Nanobody mutations against a response regulator

The target is a Thiorhodovibrio response regulator with a CheY-like receiver domain: MHILIVDDDPLAAELSAAILQAAGYQTLVAEQALDALEQLEANPDLDVVVSDMHMPLMNGIEFFAEVRERGYPCRFILLTGDAPEELQTQQPGLDACLLKDFSLEHSLPRLVAELTASRHEA

The starting nanobody is: QVQLQESGGGLVQAGDSLRLSCAASGRIRRINAMGWFRQAPGKEREFVAASSGTAIYADSVKGRFTISRNNAKNTVYLQMNSLKPEDTAVYYCVASIQPDDDDDYINFFKAYWGQGTQVTVSS

A model of the two together, with the target as the first chain:
């Protein structure tokens, strides 16, 4: 199972990648939304996207809209520095929003496992 | 306005140790993580180590390098032991920082980079 990490902050991207790799997932990293869309096109077995909210050119919400407009069925998790519940309310199609903080080491792999377990049951 | 300053680089022999330091200063609301990337001549920049809630290392440095932080001073350290010629690179401090901007509330994190410090390991 492959997870695409989309974050223009390379330290944050490496942190997310290392967290998920330690939980047994394979990861790919894109530094911007356009590169991420190329990765999704090239890798149809990407099951999960973990995207930062604040990126230049195309932010995480705009990127999510494009992912769904193109018909990609992957689970989409948005990472934010503030107000994840408000973002989720504004964007009910998102699979989840998580706060970027020290708890991400635990919250991110737990959420990925929960979201992909539902896929196995379907 | 947010700045990172590295120190501690130099020329050493294979098997030697070095300790790098990097201090963040300026208008900082919150630091998510601090860490190190390196770039050897003619190669792409590569991840070395990061510290947040836990420490994370590239495979090539595990067991030899140790990252630590002093949160009160917004400073990260990289203890580099058993250095090899392959460790020769410019080492860049990097931090994921939520700045404290007078004009706007900043609710996101961005990467800030230091100027780099040269580490050269001769055989």
């Amino acid at each position: 199972m492959h997870i695409l990490i989309v974050d223009d902050d390379p330290l944050a991207a490496e942190l997310s990648a290392a967290i998920l790799q330690a939980a047994g997932y394979q990861t790919l990293v894109a530094e911007q939304a356009l590169d991420a869309l190329e990765q999704l096109e090239a890798n149809p077995d990407l099951d999960v996207v973990v995207s930062d909210m604040h990126m230049p050119l195309m932010n995480g919400i705009e990127f999510f809209a494009e992912v769904r407009e193109r018909g990609y069925p992957c689970r989409f998790i948005l990472l934010t520095g503030d107000a994840p519940e408000e973002l989720q309310t504004q964007q009910p199609g998102l699979d989840a929003c998580l706060l970027k903080d020290f708890s991400l080491e635990h919250s991110l792999p737990r959420l990925v496992a929960e979201l992909t377990a539902s896929r196995h049951e379907a | 306005q947010v700045q990172l300053q590295e120190s501690g680089g130099g020329l050493v022999q294979a098997g030697d140790s070095l300790r790098l330091s990097c201090a963040a200063s300026g208008r900082i609301r919150r630091i998510n993580a601090m860490g190190w990337f390196r770039q050897a001549p003619g190669k792409e920049r590569e991840f070395v180590a990061a510290s947040s809630g836990t420490a994370i290392y590239a495979d090539s440095v595990k067991g030899r390098f140790t990252i630590s932080r002093n949160n009160a001073k917004n400073t990260v350290y990289l203890q580099m032991n058993s250095l090899k010629p392959e460790d020769t690179a410019v080492y860049y401090c990097v931090a994921s920082i939520q700045p404290d901007d007078d004009d706007d509330y900043i609710n996101f994190f961005k990467a800030y980079w230091g100027q780099g410090t040269q580490v050269t390991v001769s055989s």

The site centres on a target helix bearing P10, L11, E14, L15 and A18, flanked by D9, H54, G81, D82 and E105. The nanobody meets it with all three CDRs and framework residues F37, F47 and W113. Numbering is sequential along each chain, not an antibody scheme.

All structures and binding effects here are model predictions, not experimental findings. Each mutant is made from and compared with the template, the best design so far. Mutations are always in the binder.

1. Problem: What does V94E+F108Y, both in CDR3, do to the starting design? Solution: It ranks far higher and becomes the template. E94 keeps valine's contact with target L11 and adds a hydrogen bond to its backbone, which may outweigh the like charge of nearby target D9. Y108 rests on target H54 as phenylalanine did, and binder T54 gains a backbone hydrogen bond to target E105. Neither mutation is tested alone.

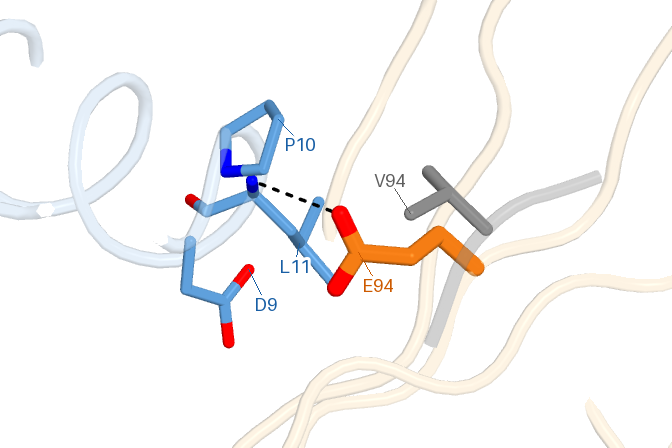
V94E by target D9, P10 and L11, with the old side chain gray, the new one orange and target residues blue. These views use one predicted model apiece and draw its polar contacts as dashes; a bond that most other predictions lack is treated as absent in the text.

2. Problem: How does F109L in CDR3 fare? Solution: It is predicted to strengthen binding and is carried forward. Phenylalanine touches target G81 and K100, leucine only K100, while binder R30 gains a hydrogen bond to the K100 backbone. The smaller side chain may let the arginine approach.

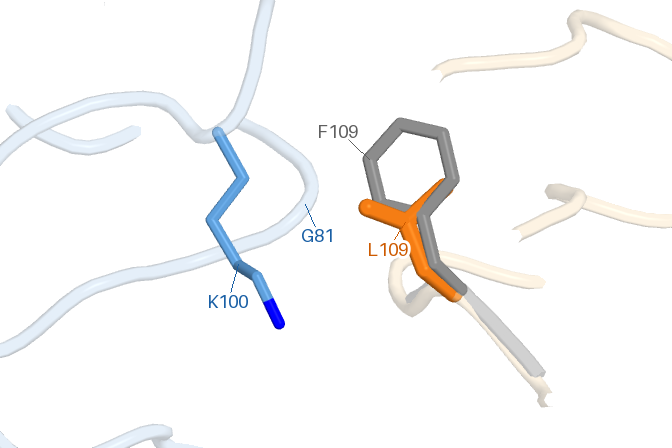
F109L by target G81 and K100.

3. Problem: What about S52A+L109F, in CDR2 and CDR3? Solution: It ranks lower. A52 adds target F102 to serine's contact with L15, and F109 regains target G81, but binder A50 loses target L15. Undoing the previous gain at 109 could account for the drop.

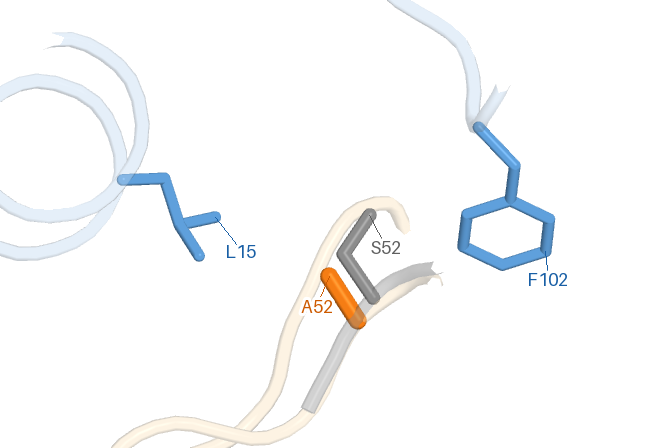
S52A by target L15 and F102.

4. Problem: How does G35S+Y108F, in CDR1 and CDR3, compare? Solution: The calculation strongly disfavors it. In the template, G35 grazes target L11 and Y108 lies on target H54, but the mutant cannot be placed reliably. Since the starting design accommodates F108, suspicion falls on serine, which may not fit where glycine does.

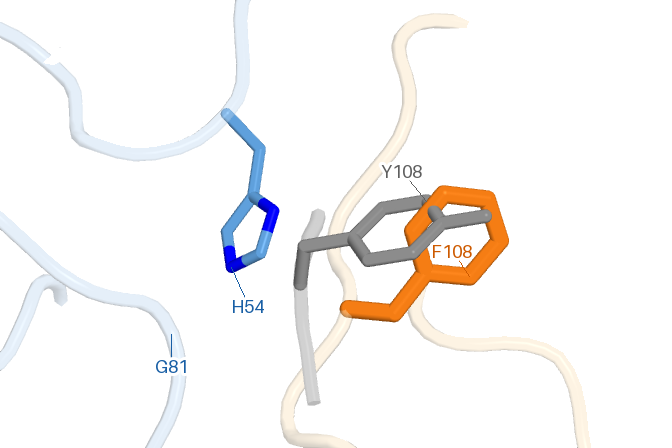
Y108F overlaid on the template's pose, by target H54 and G81.

5. Problem: What is the effect of I31F in CDR1? Solution: It is predicted to weaken binding. Isoleucine brushes target F102, whereas the ring finds no steady partner. Binder N32 gains a hydrogen bond to the target D101 backbone and L109 reaches target G81, but binder A50 loses target L11. The extra bulk may shift the loop unproductively.

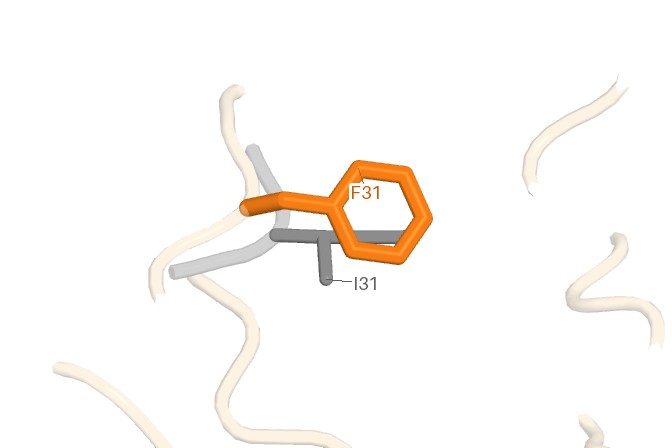
I31F, with no target residue close enough to draw.

6. Problem: Where does A33M+G53Y, in CDR1 and CDR2, rank? Solution: It ranks far lower. M33 adds target L15 to alanine's contact with L11. Y53 replaces a marginal glycine contact, meeting target L15, F102 and E105 and hydrogen bonding to the E105 backbone. However, binder R30 loses its hydrogen bonds to the target G81 and K100 backbones, and binder A50 loses target L15. The larger side chains may gain local contacts by displacing others.

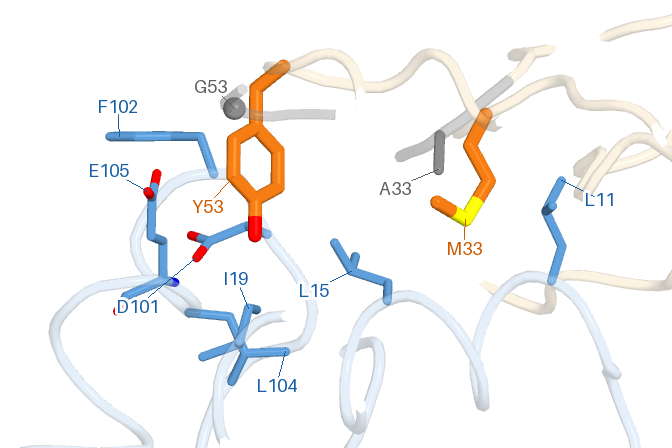
G53Y and A33M by target L11, L15, F102 and E105.

7. Problem: What follows from E94Y+N107S in CDR3? Solution: It is predicted to destabilize the complex greatly, and its binding mode is uncertain. N107 only skims target T80, G81 and D82, whereas E94 hydrogen bonds to the target L11 backbone. Replacing that glutamate with a bulky ring is the likelier cause.

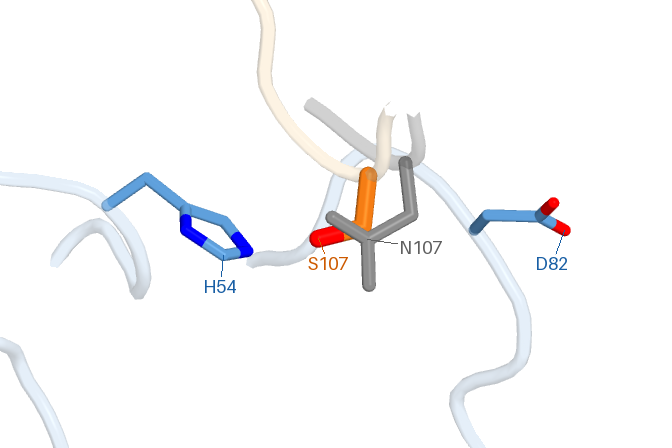
N107S overlaid on the template's pose, by target H54 and D82.

8. Problem: How does G35S+T54F, in CDR1 and CDR2, fare? Solution: It ranks far below the template, with no dependable placement. The template's T54 lies against target E105, an acidic partner that may suit phenylalanine poorly. But G35S recurs beside target L11 and could explain the result alone.

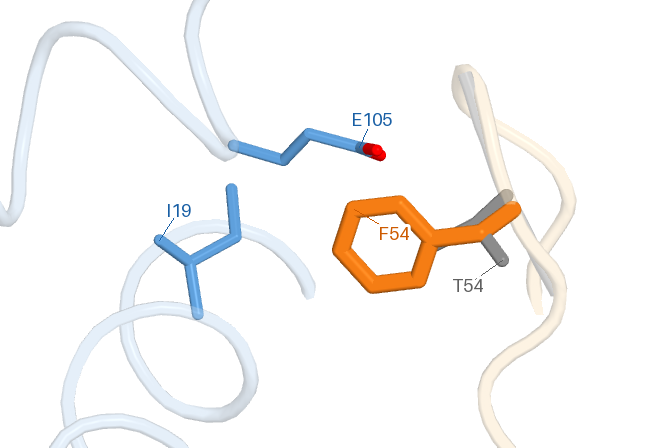
T54F overlaid on the template's pose, by target I19 and E105.

9. Problem: What does G35S+Q98H, in CDR1 and CDR3, do? Solution: Predicted binding weakens sharply, and the model cannot settle on an arrangement. Q98 has only glancing contact with target G81 and D82. The same result with different partner mutations points increasingly to G35S.

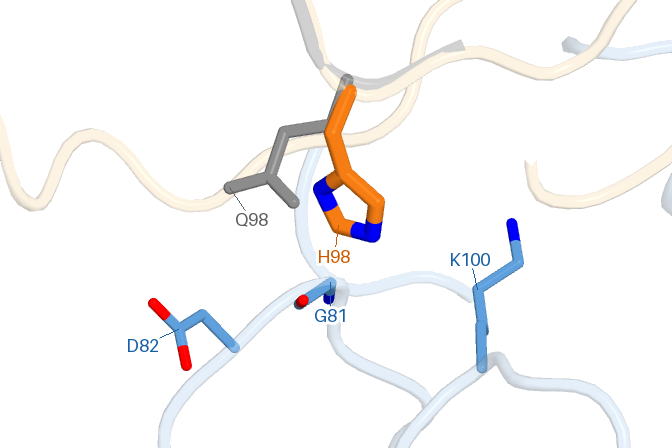
Q98H overlaid on the template's pose, by target G81, D82 and K100.

10. Problem: How does S52Y+G53V in CDR2 compare? Solution: It ranks about level, so the template stays. Y52 keeps target L15, adds I19 and F102, and hydrogen bonds to the D101 backbone, while V53 firms up contact with target F102 and E105. Binder A50 loses target L11 and L15, and binder T54 loses target E105. Gains and losses appear to cancel.

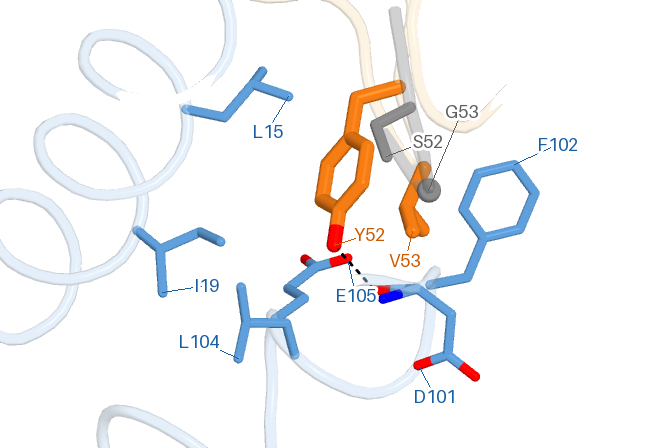
S52Y and G53V by target L15, I19, D101, F102 and E105.

11. Problem: What about G35A+G53R, in CDR1 and CDR2? Solution: It is heavily disfavored by the calculation and has no trustworthy pose. Arginine could in principle pair with target E105, which G53 grazes, but no such pairing is established. Even a methyl group at 35 may crowd target L11, though the arginine could also be responsible.

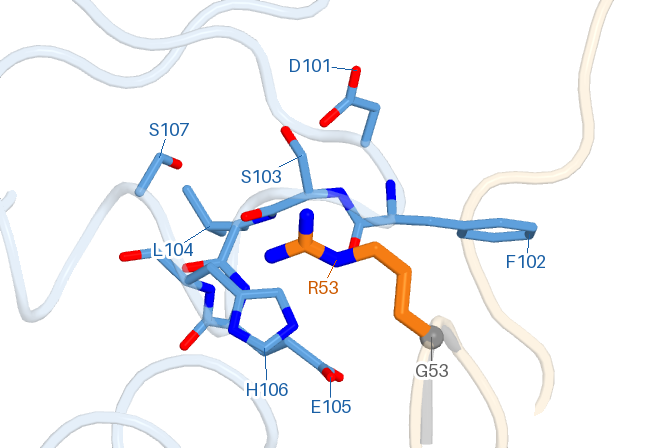
G53R overlaid on the template's pose, by target D101, F102 and E105.

12. Problem: What is the effect of T54P+N107G, in CDR2 and CDR3? Solution: It is predicted to destabilize the complex. P54 still meets target E105, and G107 still skims target G81 and D82, losing only a faint touch on T80. These contacts explain little. Proline's rigidity or glycine's flexibility may unsettle the loops.

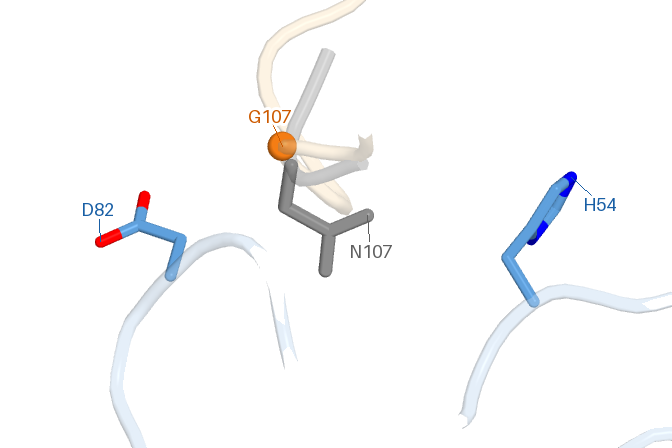
N107G by target H54 and D82.

13. Problem: Where does A33I+I56F, in CDR1 and CDR2, rank? Solution: It ranks higher and becomes the template. I33 extends alanine's contact with target L11 to A12 and L15, and F56 covers target L15 and A18 as isoleucine did. Binder N32, F47 and L109 gain target D101, L11 and G81 respectively, though binder A50 loses target L15. Fuller coverage of the helix's nonpolar face plausibly helps, but the credit cannot be divided.

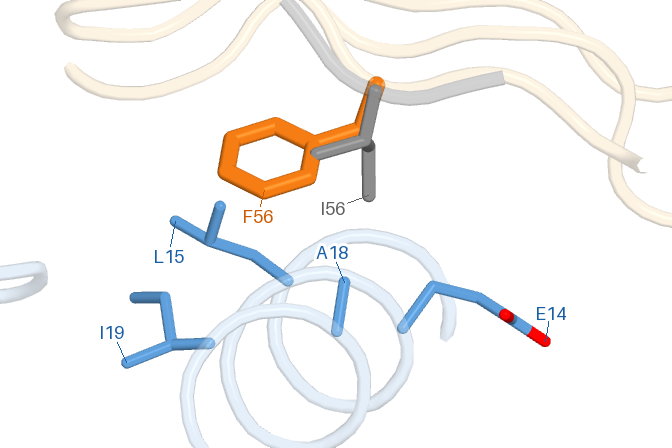
I56F by target E14, L15, A18 and I19.

14. Problem: How does S96Y+Y108I in CDR3 fare? Solution: It is predicted to weaken binding severely, leaving the orientation unresolved. The mutations remove a small hydrogen-bonding partner for target D9 and the aromatic ring against target H54. Either loss could matter, as could tyrosine's bulk at 96.

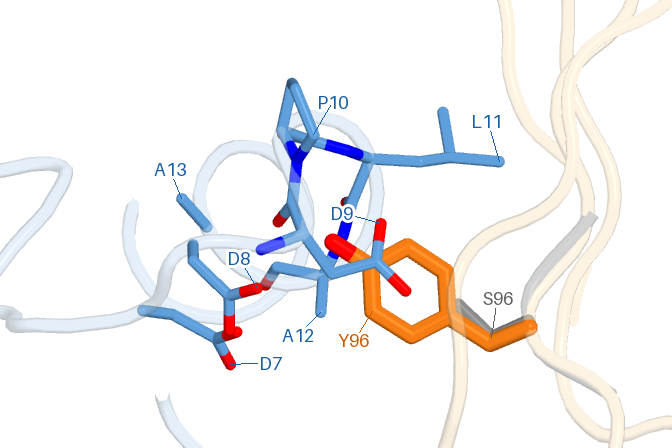
S96Y overlaid on the template's pose, by target D9, P10, L11 and A12.

15. Problem: What follows from I33T+L109W, in CDR1 and CDR3? Solution: It ranks much lower. The smaller, more polar T33 keeps target L11 and L15 but loses A12. W109 gives up target G81 and hydrogen bonds to the K100 backbone, while binder R30 loses its own bond there. Binder N107 gains target D82, but binder N32 and A50 lose target D101 and L11. As with phenylalanine, a large ring at 109 may obstruct R30.

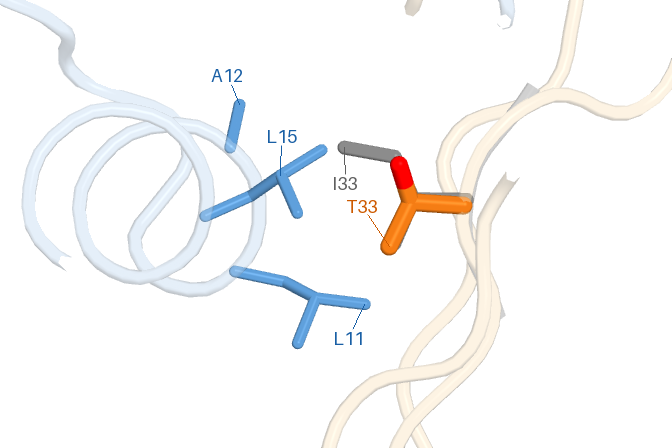
I33T by target L11, A12 and L15.

16. Problem: What does K110Y in CDR3 do? Solution: The calculation disfavors it. Lysine lightly touches target D9, whereas tyrosine lies against target H54. Binder N107 gains backbone hydrogen bonds with target T80 and G81, and Y108 reaches target M53, but binder F37 loses target E14. That loss, or removing a positive charge near D9 and binder E94, may outweigh the additions.

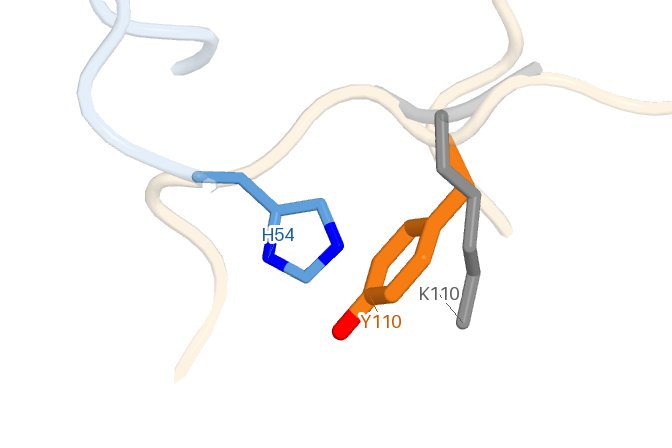
K110Y by target H54.

17. Problem: How does A111P in CDR3 compare? Solution: Predicted binding is essentially unchanged, and the template stays. Proline sits against target D9 as alanine does, so the position seems to tolerate the ring without profiting from it.

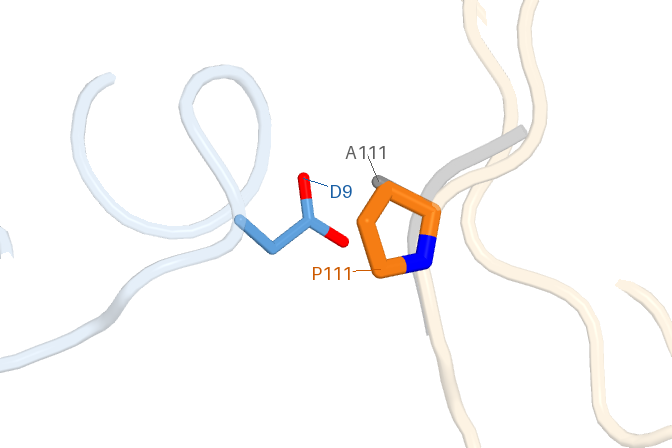
A111P by target D9.

The best design is mutant 13, which carries A33I+I56F+V94E+F108Y+F109L, ranks far above the start and has a confidently predicted interface: QVQLQESGGGLVQAGDSLRLSCAASGRIRRINIMGWFRQAPGKEREFVAASSGTAFYADSVKGRFTISRNNAKNTVYLQMNSLKPEDTAVYYCEASIQPDDDDDYINYLKAYWGQGTQVTVSS

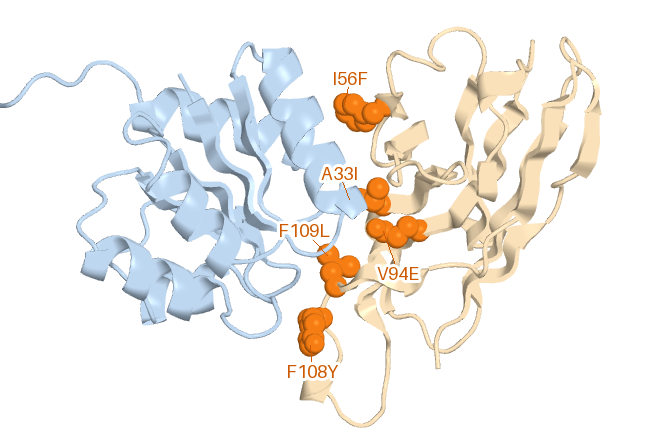
The final complex, with the target pale blue, the binder pale orange and side chains that differ from the start as orange spheres.

The predictions favor nonpolar coverage of the target helix from P10 to A18, supplied by binder I33, A50 and F56 and the framework aromatics F37, F47 and W113. Around it they favor hydrogen-bonding side chains: binder E94 to the target L11 backbone, S96 to target D9, and R30 to the target G81 and K100 backbones. The best design also keeps an aromatic at 108 against target H54, and leucine at 109 outranks phenylalanine beside target K100.

The calculation disfavors phenylalanine at binder position 31 and tyrosine at 110. Judging only from paired mutations, it also argues against any side chain at 35, tyrosine at 94 or 96, tryptophan at 109, and very large residues at 53. Added contacts tend not to raise the predicted ranking when they cost the binder its existing hold on the helix or the K100 backbone.